An arginine stands out from the first helix of this target, a homeodomain-like domain-containing protein from Streptomyces. That helix and a nearby loop form the site for a three-helix minibinder of 67 residues.

Target sequence: MNTPMDRARLVTWIATGRAREAREGAGWTRVRVAETCGVTLRTVYRWENEARVPRGAAAGRYYALLDRWINGPEMLLTDEKGTER

Starting binder sequence: SEEEIEELLNELRALPPAGPEGESPAEDEITKRLIHVQLREALPPSVSDRDIAAIIARFFGEPPPPS

The predicted pose of the binder on its target:
């Protein structure tokens, strides 16, 4: 996560509740997010609930998770084998 | 809108590179404007521009705008 646009997208996902919804939809715990991002469980809680802008390398990892959940393979609901929509 | 976002990205490219201090105030202002565009699109029309600005100020640790 290196651009003002990426930072803006991350803040928007947090502010609208989309970040929490994406995590819950993926079936991930806050603990697993914390381990993946290299932060404490409390930090993940604060990202989701206290309007805290993630910073540094951890913000990049969190952005990558959210981007994958929101825009990644789940957007490909129809596989190449013709599974119906 | 995509037009508003493209204009903001063009403004960003026109800025001098960030100094040793990290992000410049001008970059922060463009970031806030990008957030505002995205929140306006994501939130119901009943949410005012003032309310959106207050949300953004909170994320940047700033006092909310006065009424």

All structures and changes in binding described here are computed, and none is measured. Each variant makes one or two replacements in the template, the best design so far, and is compared with it. The starting binder is the first template.

## Position 58

What happens when R58F puts an aromatic ring on the binder's third helix? The variant is disfavored by the calculation. Arg58 only grazes the target's Ala51, and Phe58 merely brushes Glu50 and Ala51. Elsewhere, binder Glu23 loses its salt bridge to target Arg7. The ring finds little to cover, although these contacts do not settle why it does worse.

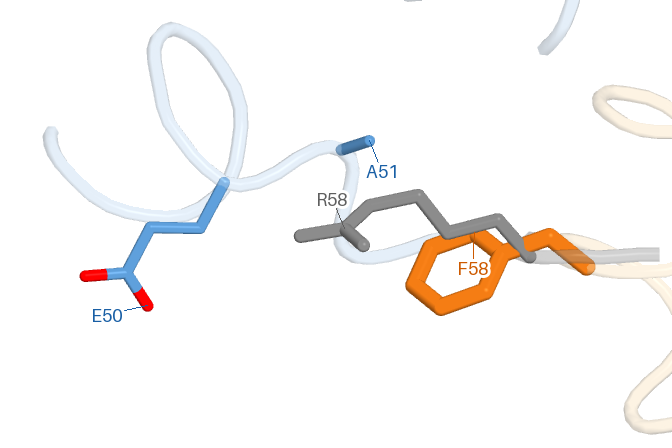
R58F near target Glu50 and Ala51, with the old side chain in gray, the new one in orange and target residues in blue. These views use one predicted model apiece and draw its polar contacts as dashes; the description keeps to bonds found in a majority of the models.

## Position 9

Does shortening a side chain in the first helix with L9V matter? Predicted binding stays about the same. Leucine and valine both make only glancing contact with target Met5, so there is probably little to lose.

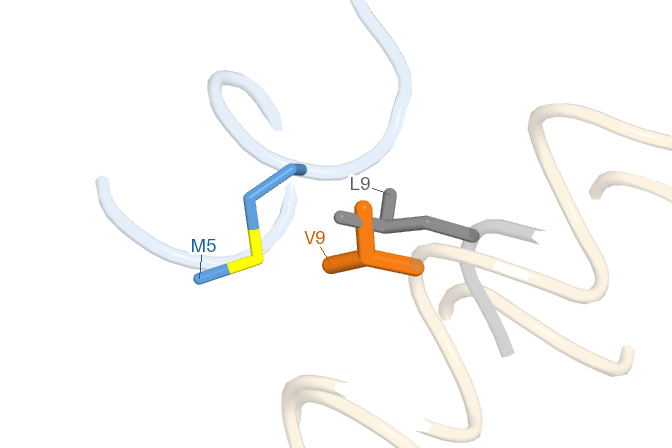
L9V beside target Met5.

## Position 23

What if E23Q removes a negative charge from a binder loop? The calculation has no real preference. Glu23 forms a salt bridge with target Arg7, whereas neutral Gln23 just brushes target Asn2. The bridge appears dispensable here, perhaps because binder Asp28 also pairs with Arg7.

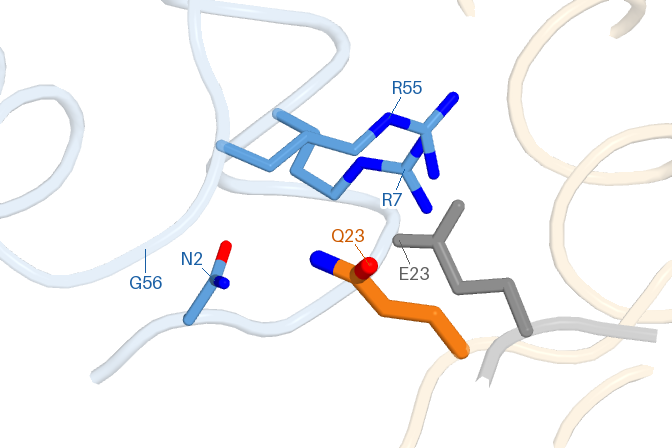
E23Q with target Asn2, Arg7, Arg55 and Gly56.

## Position 39

How does the second helix take a new charge from L39E? The result is a far poorer predicted binder. Leu39 rests against target Thr12, but with glutamate the binder cannot be placed reliably. A carboxylate is costly to strip of water, and it is probably a poor substitute for this nonpolar contact.

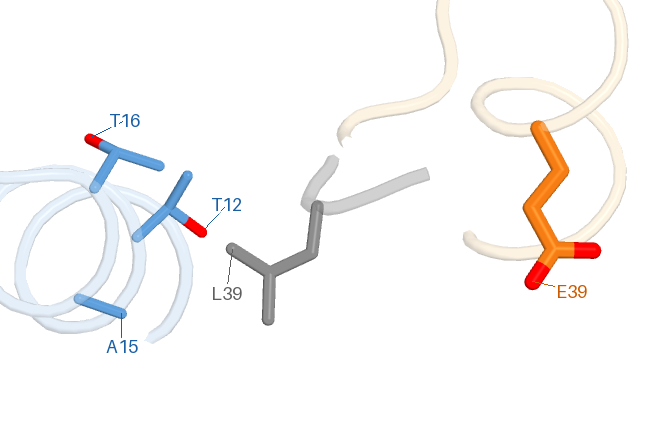
L39E laid onto the template's pose, with target Thr12, Ala15 and Thr16.

## Position 55

Can the third helix accept the smaller, more polar side chain of I55T? It can, with little change in predicted binding. Both residues lie at the fringe, hardly reaching target Ala15. The bridge from binder Glu23 to target Arg7 disappears again without evident cost.

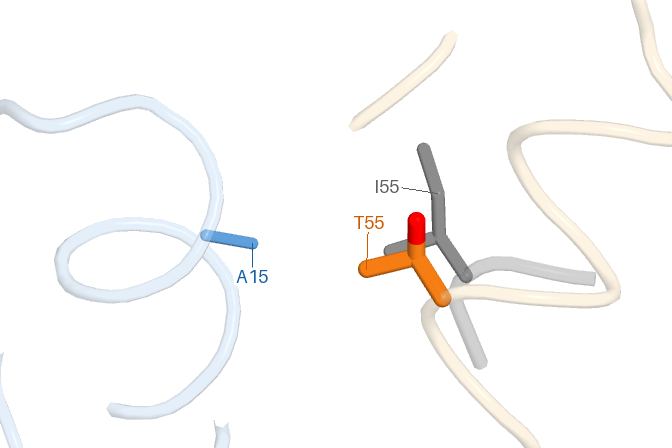
I55T beside target Ala15.

## Positions 23 and 35

What comes of two conservative replacements, E23D in the loop and I35L in the second helix? The calculation strongly disfavors the pair. In the template, Glu23 pairs with target Arg7 and Ile35 fits against target Ala8 and Val11; the variant has no dependable docking position. Since Glu23 tolerates glutamine, leucine's different branching is the likelier cause, but the two effects are not separated.

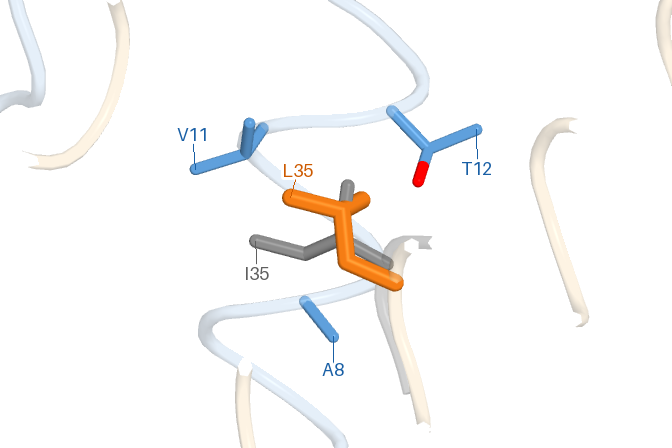
I35L laid onto the template's pose, with target Ala8, Val11 and Thr12.

## Positions 34 and 35

How do the polar neighbors L34K and I35S fare in the second helix? Together they make a much poorer predicted binder. Leu34 and Ile35 cover the target's Pro4, Met5, Ala8 and Val11, and without them no convincing complex emerges. A charge and a small hydroxyl probably both suit this nonpolar strip badly.

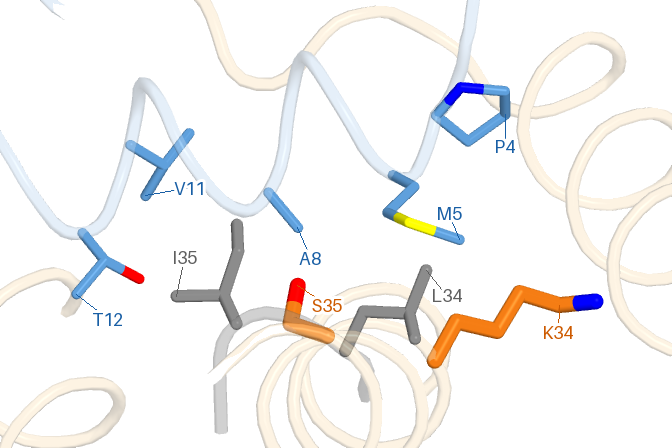
L34K and I35S with target Pro4, Met5, Ala8, Val11 and Thr12.

## Positions 31 and 59

What follows from T31I in the second helix and F59H in the third? This variant is heavily disfavored, and its placement is uncertain. Thr31 lies against target Arg7, while Phe59 spans Val11, Ile14 and Ala15 on the target's helix and Ala51, Arg52 and Val53 on its loop. Histidine's smaller, polar ring may fill that space poorly, though T31I could contribute.

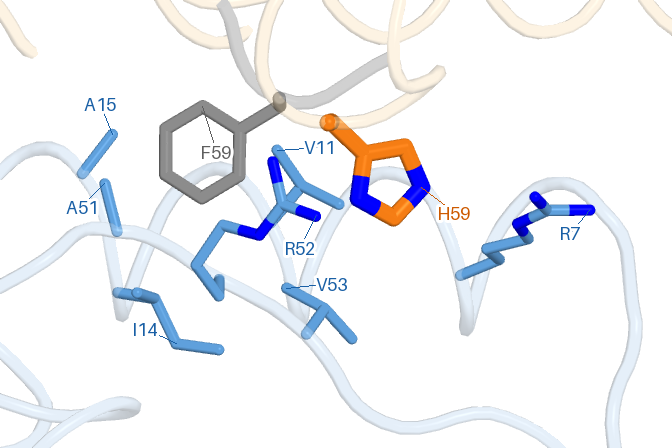
F59H with target Arg7, Val11, Ile14, Ala15, Ala51, Arg52 and Val53.

## Position 59

And what does F59R do by itself? It gives a far poorer predicted binder. The broad packing of Phe59 gives way to a complex that cannot be modelled with confidence. This single replacement shows that the position matters, presumably because a flexible, charged chain cannot stand in for a ring in a largely hydrophobic pocket.

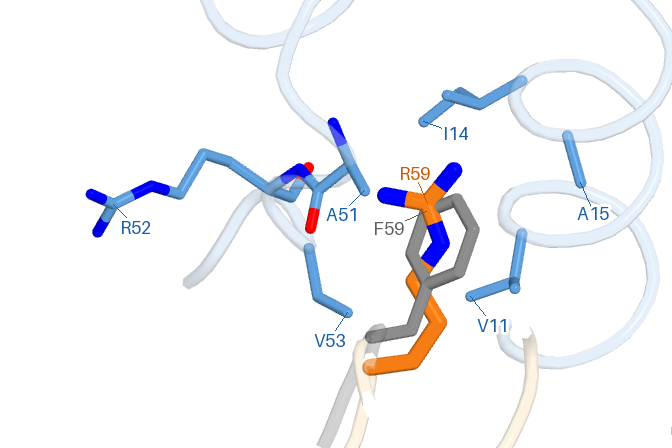
F59R laid onto the template's pose, with target Val11, Ile14, Ala15, Ala51, Arg52 and Val53.

## Positions 39 and 60

How does the calculation treat L39H together with F60Y in the third helix? It disfavors them by a wide margin. Leu39 contacts target Thr12 and Phe60 leans on target Arg7, but the variant finds no reliable fit. Both replacements add polar atoms to packing side chains, and either could be responsible.

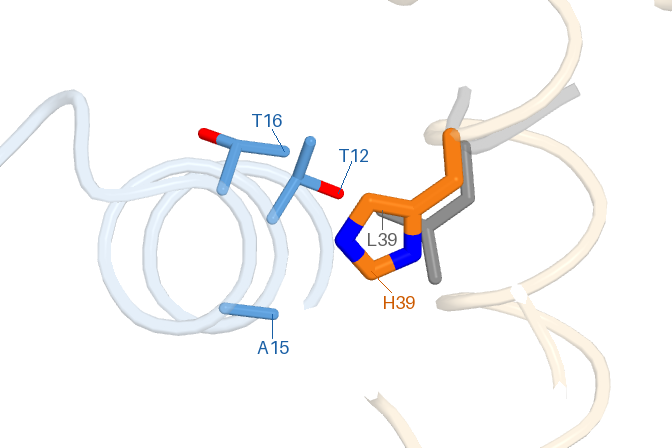
L39H with target Thr12, Ala15 and Thr16.

## Positions 39 and 59

What happens when L39M accompanies F59N? The variant is a poorer predicted binder. Met39 keeps the contact with target Thr12 and adds Ala15. Asn59 retains target Val11 and Val53 and hydrogen-bonds to the backbone of Ala51, but no longer packs against Ile14, Ala15 or Arg52.

Elsewhere, binder Gln38 reaches target Met5, binder Leu43 reaches target Thr16, and the Glu23 bridge is lost. The new contacts probably fail to repay the missing ring, although methionine's share is unknown.

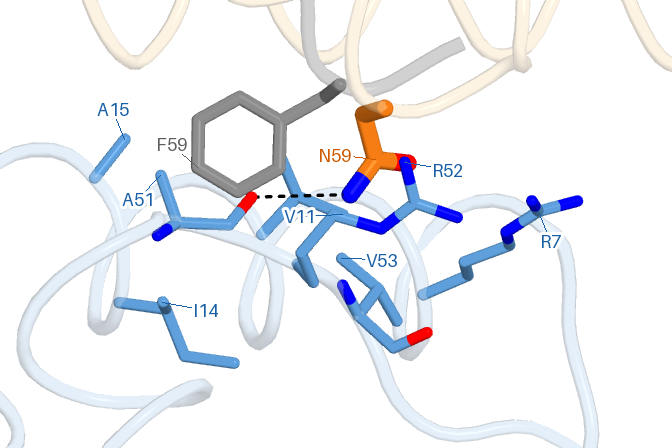
F59N with target Arg7, Val11, Ile14, Ala15, Ala51, Arg52 and Val53.

## Isoleucine at position 34

Does moving the side chain's branch point with L34I make a difference? The variant is roughly level with the template in the calculation. Leu34 touches target Pro4 and Met5, while Ile34 touches Met5 and Ala8, apparently an even exchange of nonpolar contacts.

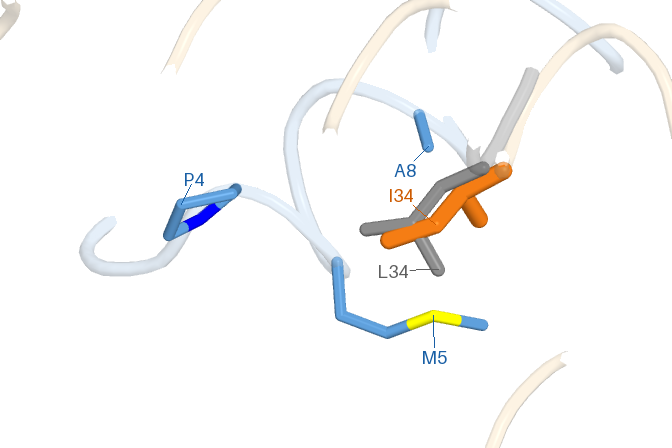
L34I with target Pro4, Met5 and Ala8.

## Methionine at position 34

What about the unbranched side chain of L34M? This variant is a better predicted binder and becomes the template. Met34 itself packs only against target Met5, where leucine also reaches Pro4. The gains lie elsewhere: binder Glu27 meets target Pro4, binder Phe60 meets target Val53, and binder Phe59 forms a backbone-to-backbone hydrogen bond with Val53. Methionine's flexibility may let the whole binder settle more closely.

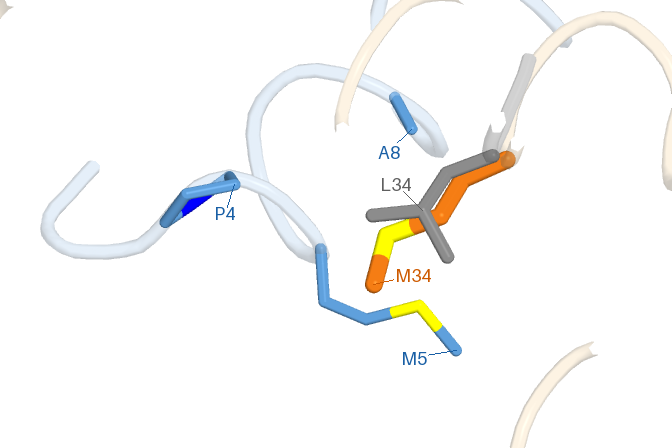
L34M with target Pro4, Met5 and Ala8.

## Positions 39 and 58

How do L39M and R58Y fare on the Met34 template? The calculation comes out strongly against them. In this template Leu39 sits on target Thr12 and Arg58 on target Ala51, but the variant has no trustworthy arrangement. Met39 docks in an earlier variant and Phe58 is disfavored alone, which casts suspicion on the tyrosine without isolating it.

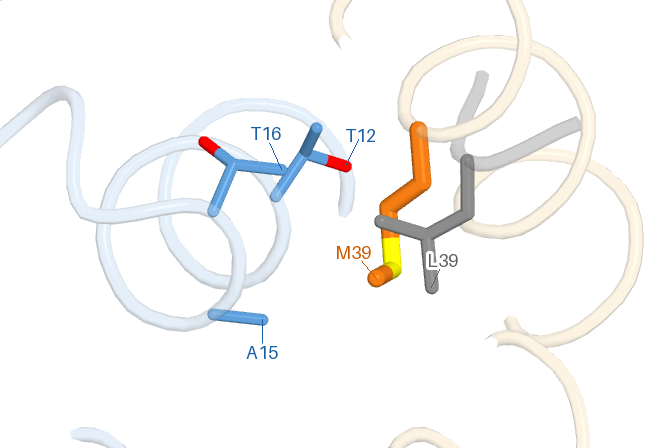
L39M with target Thr12, Ala15 and Thr16.

## Positions 31 and 35

What if T31I enlarges one side chain while I35A shrinks another a helical turn away? Predicted binding is much poorer. Ile31 keeps threonine's contacts with target Arg7 and Ala8 and adds Pro4, while Ala35 keeps target Val11 but loses Ala8. Binder Glu23 parts from Arg7, and binder Phe60 from Val53. Alanine may leave a gap, but every variant carrying either replacement has a second change, so the cause stays open.

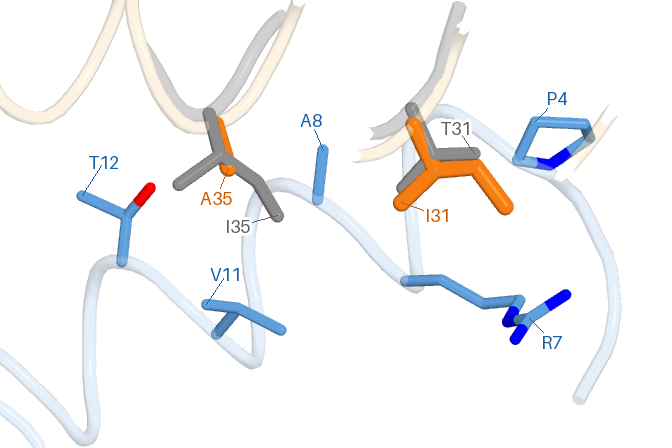
T31I and I35A with target Pro4, Arg7, Ala8, Val11 and Thr12.

## Positions 28 and 38

What is the effect of D28E and Q38L, both in the second helix? The pair is favored by the calculation and is carried forward. Asp28 forms a salt bridge with target Arg7, whereas Glu28 has no lasting target contact. Gln38 packs against target Arg9 and Thr12 and hydrogen-bonds to Thr12; Leu38 gives up that bond, keeps the packing and adds Ala8. Wider nonpolar coverage may outweigh the lost polar contacts, though neither replacement is tested alone.

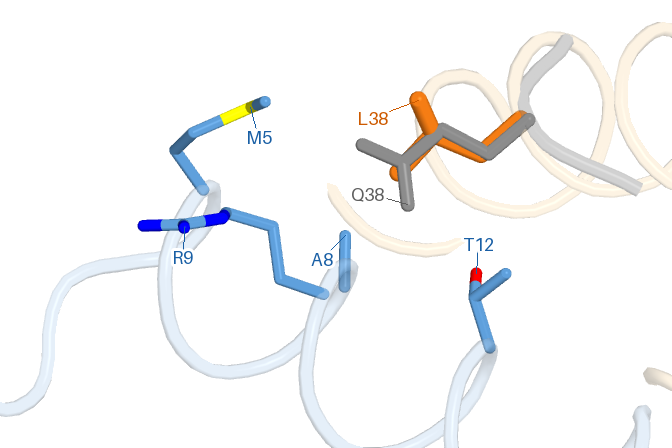
Q38L with target Met5, Ala8, Arg9 and Thr12.

## What the target asks of a binder

The best design overall carries D28E, L34M and Q38L. It is a far better predicted binder than the starting design, and its interface is modelled with confidence.

Final binder sequence: SEEEIEELLNELRALPPAGPEGESPAEEEITKRMIHVLLREALPPSVSDRDIAAIIARFFGEPPPPS

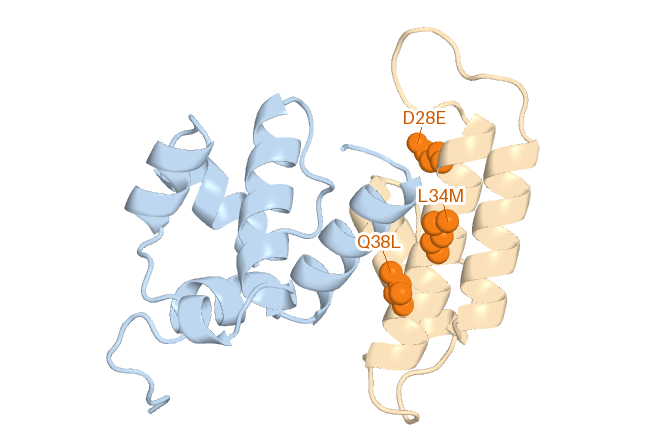
The final complex, with the target in pale blue, the binder in pale orange and the side chains that differ from the start as orange spheres.

The predictions favor a nonpolar face along the target's first helix. On the binder, that means flexible Met34 against target Pro4 and Met5, branched Ile35 against Ala8 and Val11, Leu38 across Ala8, Arg9 and Thr12, and Leu39 on Thr12. They also favor keeping the ring of binder Phe59 between the target's helix and loop, flanked by binder Arg58 on target Ala51 and Phe60 on Val53.

Binder positions 9 and 55 tolerate the smaller side chains tried. Glu23 and Thr31 still contact target Arg7, but neither salt bridge to that arginine appears essential by itself. The calculation argues against a charge at 39 or 59 and phenylalanine at 58. On the weaker evidence of paired replacements, it also discourages lysine at 34, changing Ile35, aromatic rings at 39, tyrosine at 58 or 60, and neutral polar side chains at 59.